Student: What is the target, and how does the starting antibody Fv sit on it? These are the sequences.

Target: MQVIFYEFDVIDDEKLNFAVILTQYNDQWIYVKHKERQTWEIPGGRREPNESIENTARRELYEETGALTYNLSPLCVYSVKRGIDDESYGALYYSEVLELGPLPSVSEIGEIRIMQGLPSELTYPAIQPELYNKGLDKLYFRENK

Starting design: VH: DVQLQESGPSLVKPSQTLSLTCSVTGDSGNGNNWSWIRKFPGNRLEYMGFVSRNGSTDYNPSLKSRISITRDTSKNQYYLDLNSVTTEDTATYYCANGSLAYWGQGTLVTVSA VL: DIVLTQSPATLSVTPGNSVSLSCRASQSVYKEVHWYQQKSHESPRLLIKYAKFLMSGIPSRFSGSGSGTDFTLSINSVETEDFGMYFCQQGFTEPHTFGGGTKLEIK

Tutor: The target is an 8-oxo-dGTPase from Bacillota. All structures and binding outcomes here are computed predictions, not measurements. Numbering runs sequentially along each chain.

The heavy-chain loops meet target Tyr25 to Gln28 and the backbone of Ile114. Light-chain CDR3 lies along target Met115 to Leu118, while light-chain CDR1 and CDR2 cover the target helix bearing Tyr132 to Tyr140. Each candidate is built on and compared with the template, the best design so far.

Student: How does editing heavy-chain Ser99 to Glu and light-chain Phe92 to Pro change affinity?

Tutor: It probably lowers it greatly, and no reliable pose emerges. Glu may be repelled by target Asp27, which Ser contacts. Pro may spoil Phe's backbone hydrogen bond to target Leu118 and its packing against Leu118 and Tyr132.

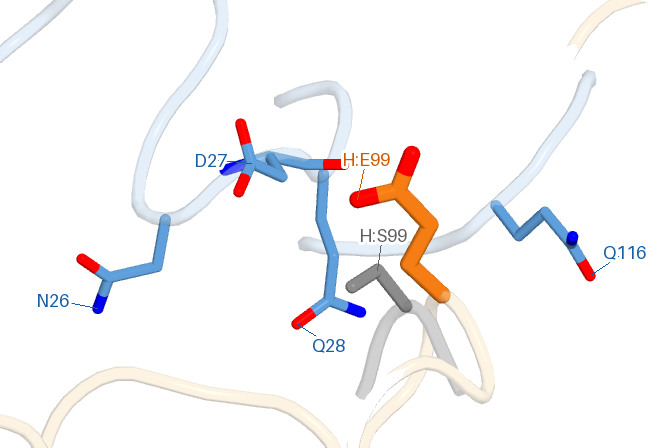
Heavy-chain Ser99 (gray) to Glu (orange), with target Asp27 and Gln28 among the blue residues. Dashes in these pictures mark polar contacts in a single prediction; the discussion ignores those that don't recur across predictions.

Student: Would heavy-chain Gly31 to Asp with light-chain Tyr30 to Trp disrupt binding?

Tutor: Yes, predicted binding weakens. Tyr hydrogen-bonds to Asn133 and Asp137 on the target helix, whereas the bulkier Trp only rests against Asn133. That may be the cost, since the new Asp, like Gly, hardly reaches the target.

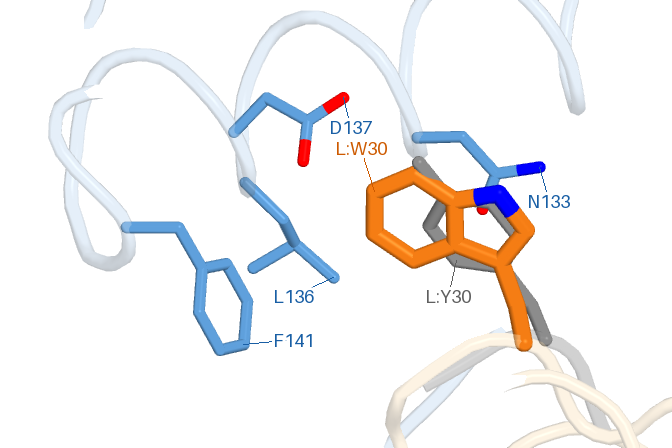
Light-chain Tyr30 to Trp, with target Asn133, Leu136 and Asp137.

Student: Is binding diminished with light-chain Glu32 to Asp and His96 to Pro?

Tutor: No, it is predicted to hold about level, so the template stays. The shorter Asp keeps the hydrogen bond to target Tyr132 but loses the one to Gly117, and Pro gives up His's bond to target Gln116. The contacts don't explain why this costs so little.

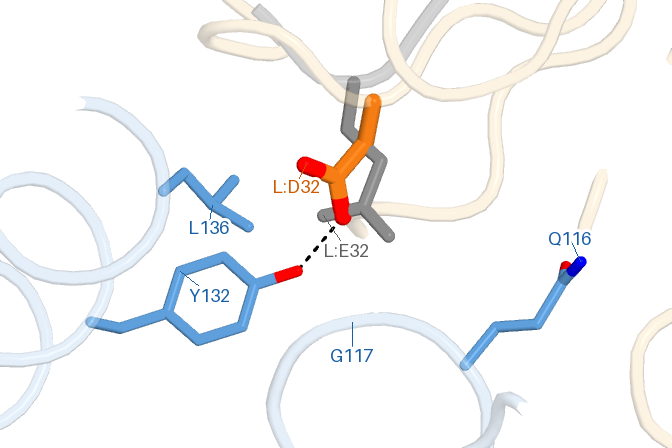
Light-chain Glu32 to Asp, with target Gly117 and Tyr132.

Student: What is the net effect of heavy-chain Ser99 to Ala and light-chain Tyr30 to Lys?

Tutor: A net loss in predicted binding. Ala adds backbone hydrogen bonds to target Gln28 and Gln116, but Lys only grazes the helix, and light-chain contacts with target Met115, Gly117 and Leu118 drop away. Losing Tyr is again a plausible cause.

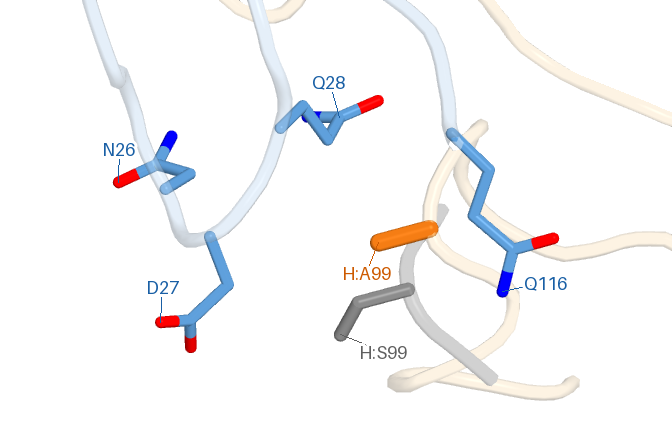
Heavy-chain Ser99 to Ala, with target Asp27, Gln28 and Gln116.

Student: How do heavy-chain Asn30 to Arg and light-chain Glu32 to Gly change affinity?

Tutor: They probably lower it. Arg shifts a backbone hydrogen bond from target Tyr25 to Asn26. Gly, lacking a side chain, loses target Gly117 and Tyr132. The earlier Asp keeps Tyr132, so that contact may be the more valuable.

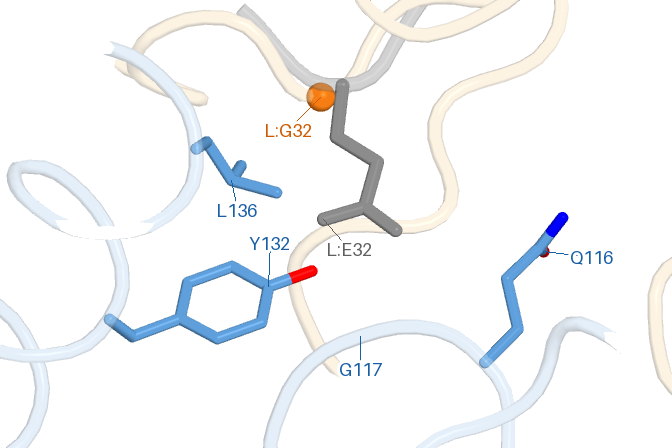
Light-chain Glu32 to Gly, with target Gly117 and Tyr132.

Student: Would heavy-chain Arg53 to Leu with light-chain Phe53 to Val disrupt binding?

Tutor: No, predicted binding is enhanced, and both edits enter the template. Arg skims target Tyr25, Leu100 and Ile114, while Leu makes no lasting contact. Val, like Phe, lies against target Tyr140. Removing a charge beside a hydrophobic patch may help, but the contacts don't settle it.

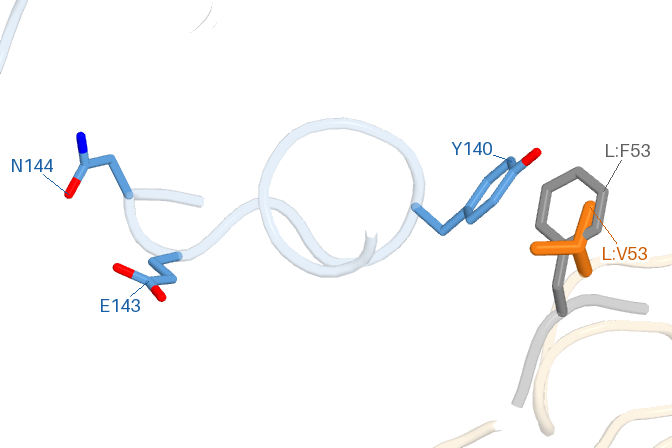
Light-chain Phe53 to Val, with target Tyr140.

Student: Is binding diminished with heavy-chain Asn32 to Gln and light-chain Lys31 to Ile?

Tutor: No, modelled binding is much the same, and neither edit is kept. The longer Gln meets target Asn26 more fully. Ile trades Lys's salt bridge to target Asp137 and contact with Phe141 for packing against Leu136 and Tyr140, perhaps an even exchange.

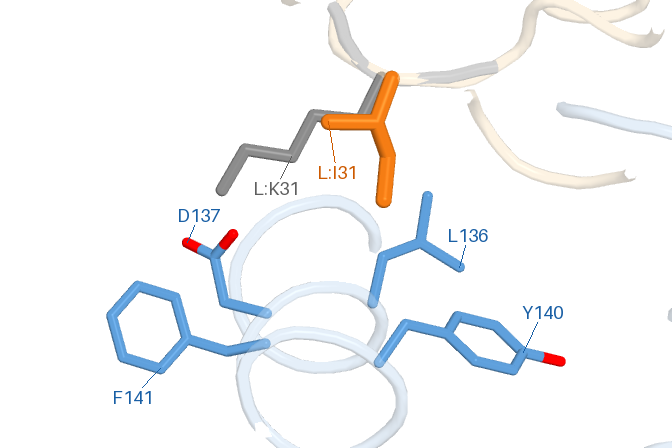
Light-chain Lys31 to Ile, with target Leu136, Asp137 and Tyr140.

Student: What is the net effect of heavy-chain Ser99 to Arg and light-chain Gln89 to Phe?

Tutor: Essentially none is predicted, so the template stands. Where Ser only brushes the target, Arg forms a salt bridge to Asp27 and a hydrogen bond to Gln116. However, light-chain positions 89 and 96 lose their bonds to that glutamine, and heavy-chain Asp58 loses its salt bridge to target Arg113. Gains and losses may cancel.

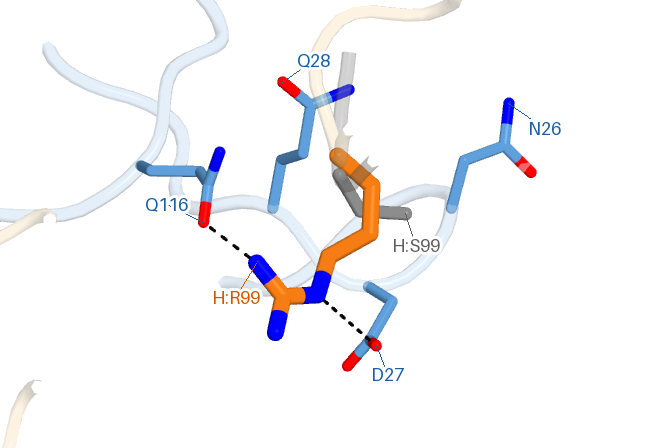
Heavy-chain Ser99 to Arg, with target Asp27 and Gln116.

Student: How do heavy-chain Asp58 to Gln and light-chain His96 to Arg change affinity?

Tutor: They probably lower it sharply. Neutral Gln cannot keep the salt bridge to target Arg113. The new Arg still meets target Gln116 but lacks His's hydrogen bond. Since Pro loses that bond with little effect, Arg's length or charge may be a further burden.

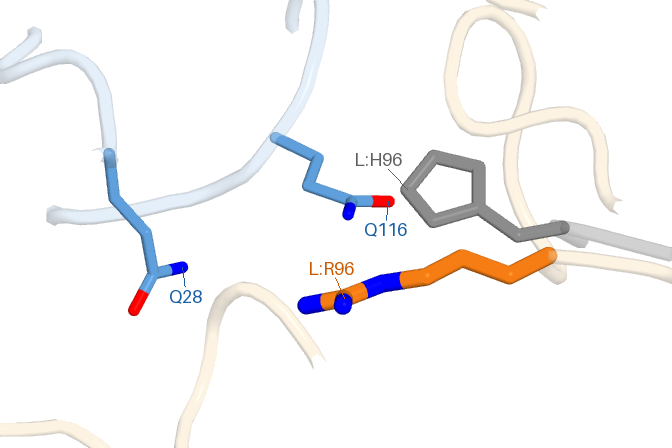
Light-chain His96 to Arg, with target Gln28 and Gln116.

Student: Would heavy-chain Asn54 to Tyr with light-chain Lys52 to Arg disrupt binding?

Tutor: No, computed binding improves, and this becomes the template. Asn scarcely reaches the target strand, whereas Tyr's ring settles against Ile112. Arg keeps Lys's contact with target Phe141. The added hydrophobic packing may help, though either edit could be responsible.

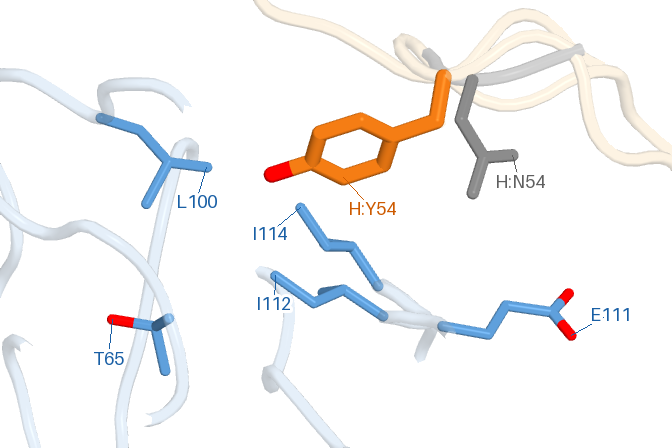
Heavy-chain Asn54 to Tyr, with target Glu111, Ile112 and Ile114.

Student: Is binding diminished with heavy-chain Gly31 to Leu and Tyr54 to Gly?

Tutor: No, it is predicted to be about equal, and the template is unchanged. Leu loses a backbone hydrogen bond to target Asn26, the Ile112 packing vanishes, and some light-chain contacts go. New hydrogen bonds from heavy-chain Asn32 to target Tyr25 and Gln28 may compensate.

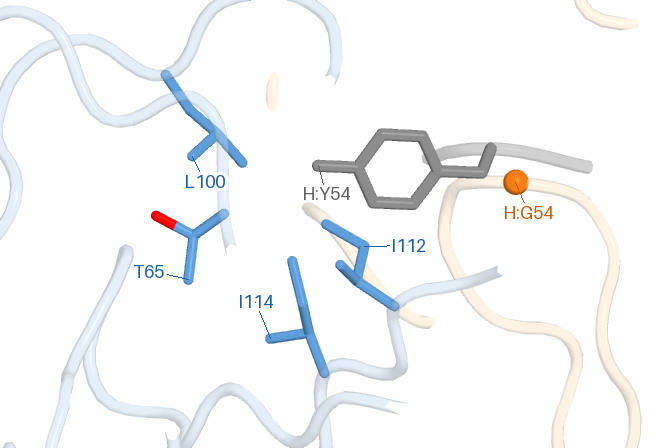
Heavy-chain Tyr54 to Gly, with target Ile112 and Ile114.

Student: What is the net effect of heavy-chain Asn32 to Ile and Leu53 to Pro?

Tutor: A loss in expected binding. Ile contacts target Asn26 as Asn does, though it offers no polar group. Leu, which in this template sits against target Ile114, gives way to a Pro that hardly reaches it and may also distort the loop.

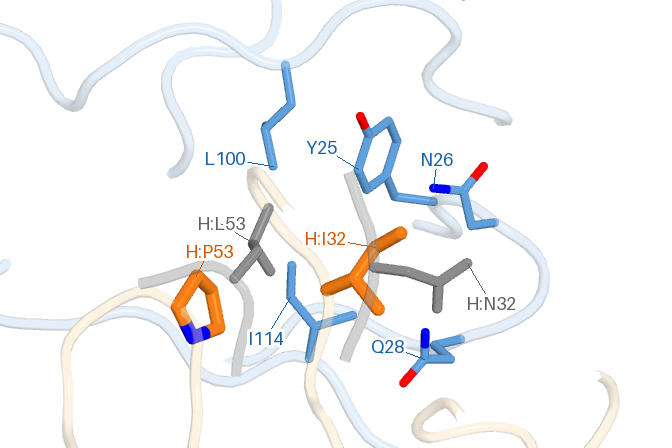
Heavy-chain Asn32 to Ile and Leu53 to Pro, with target Asn26 and Ile114.

Student: How do heavy-chain Gly31 to Arg and light-chain Glu32 to Asn change affinity?

Tutor: They probably raise it, and both are carried forward. Arg keeps the backbone bond to target Asn26 and adds packing against Tyr25. The new Asn hydrogen-bonds to target Tyr132 and Asn133, where Glu bonds to Tyr132 and Gly117. The heavy chain also gains packing with target Ile114 and Met115. Together these seem to outweigh a looser hold by light-chain Tyr30.

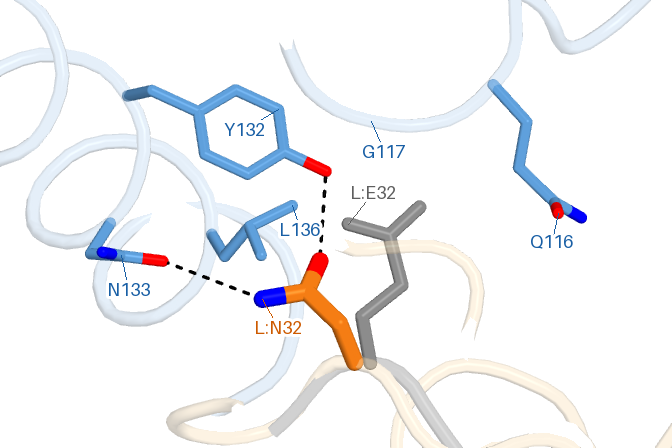
Light-chain Glu32 to Asn, with target Gly117, Tyr132 and Asn133.

Student: Would heavy-chain Tyr54 to Phe with Gly98 to Tyr disrupt binding?

Tutor: Yes, modelled binding suffers, despite some new contacts nearby. Phe retains target Ile112 but loses Ile114. The new Tyr meets target Met115 and Gln116, but Gly's backbone hydrogen bond to Gln28 is gone. A large ring may fit poorly at this point in CDR3.

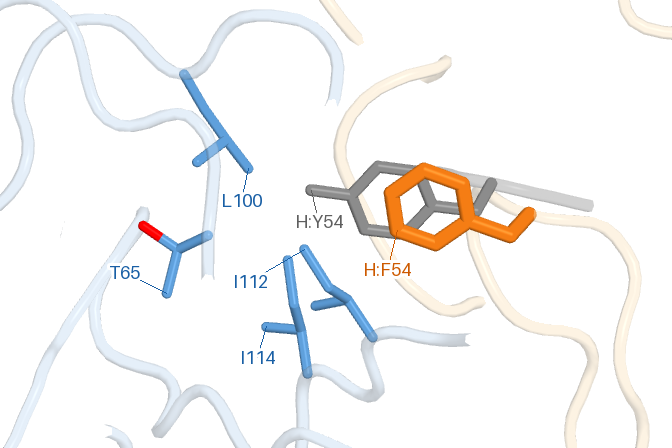
Heavy-chain Tyr54 to Phe, with target Ile112 and Ile114.

Student: Is binding diminished with heavy-chain Arg31 to Trp and Ser99 to His?

Tutor: Yes, it is predicted to fall. Trp leans on target Asn26 without Arg's backbone bond or Tyr25 packing. His adds target Gln28 to Ser's Asp27 contact, but heavy-chain Leu53 and Tyr54 come away from target Ile114. The two rings may displace the heavy-chain loops.

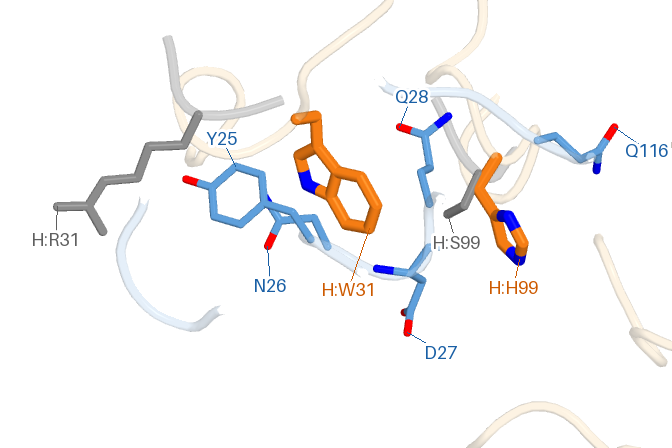
Heavy-chain Ser99 to His and Arg31 to Trp, with target Tyr25 to Gln28.

Student: What is the net effect of heavy-chain Leu53 to Ile and light-chain Lys31 to Phe?

Tutor: A net loss in computed binding. Ile preserves Leu's contacts with target Tyr25 and Ile114, though heavy-chain Phe50 loses target Met115. The light-chain Phe forfeits the salt bridge to target Asp137 and the Phe141 contact. Unlike the earlier Ile at that position, it gains no packing in return, which may explain the drop.

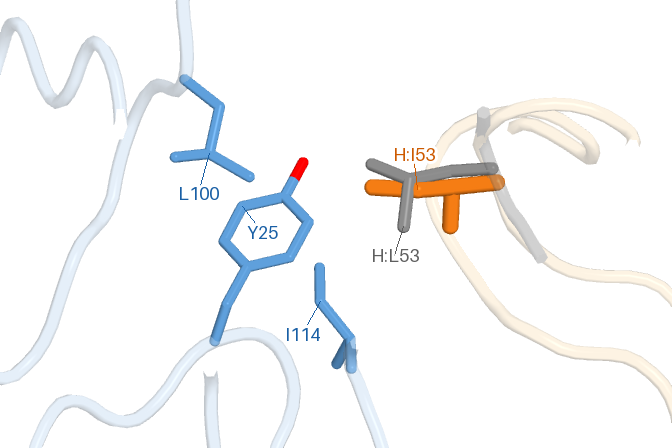
Heavy-chain Leu53 to Ile, with target Tyr25, Leu100 and Ile114.

Student: How do heavy-chain Asp58 to Leu and light-chain Thr93 to Gly change affinity?

Tutor: They probably leave it unchanged, and neither is adopted. Leu loses the salt bridge to target Arg113, and Gly loses only a faint touch on target Leu118. The bridge thus looks dispensable, which casts suspicion on light-chain His96 to Arg in the earlier pairing with heavy-chain Asp58 to Gln.

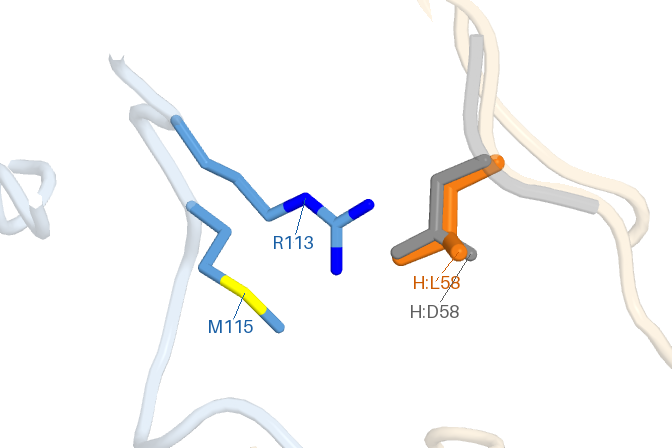
Heavy-chain Asp58 to Leu, with target Arg113 and Met115.

Student: Which design is best overall?

Tutor: The one carrying heavy-chain Gly31 to Arg, Arg53 to Leu and Asn54 to Tyr, with light-chain Glu32 to Asn, Lys52 to Arg and Phe53 to Val. It is predicted to bind far better than the start, with a confidently modelled interface.

Final design: VH: DVQLQESGPSLVKPSQTLSLTCSVTGDSGNRNNWSWIRKFPGNRLEYMGFVSLYGSTDYNPSLKSRISITRDTSKNQYYLDLNSVTTEDTATYYCANGSLAYWGQGTLVTVSA VL: DIVLTQSPATLSVTPGNSVSLSCRASQSVYKNVHWYQQKSHESPRLLIKYARVLMSGIPSRFSGSGSGTDFTLSINSVETEDFGMYFCQQGFTEPHTFGGGTKLEIK

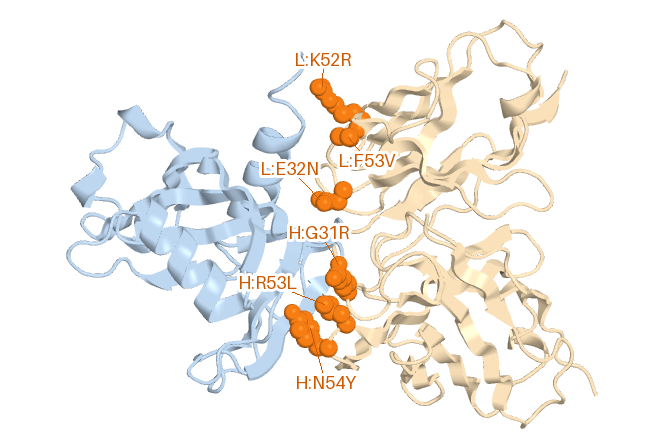
The whole final complex, with the target pale blue, the binder pale orange and the side chains that differ from the start as orange spheres.

Student: So what does this target want from a binder?

Tutor: The edits come in pairs, so single preferences are inferences. On the heavy chain, the predictions favor Arg31 against target Tyr25, and hydrophobic Leu53 and aromatic Tyr54 by target Ile112 and Ile114, although losing that ring can be offset. They also favor a small Gly98, whose backbone bonds to target Gln28.

On the light chain, they favor Tyr30 on the target helix, a side chain at 31 that either pairs with target Asp137 or packs nearby, and a polar residue at 32, such as Asn, bonding to target Tyr132. Light-chain Phe92 and His96 hold the target loop from Gln116 to Leu118.

The predictions most disfavor the pairs that put Glu at heavy-chain 99, beside target Asp27, with Pro at light-chain 92, or Gln at heavy-chain 58 with Arg at light-chain 96. They also discourage replacing light-chain Tyr30, placing Pro at heavy-chain 53, and adding bulky rings at heavy-chain 31 or 98.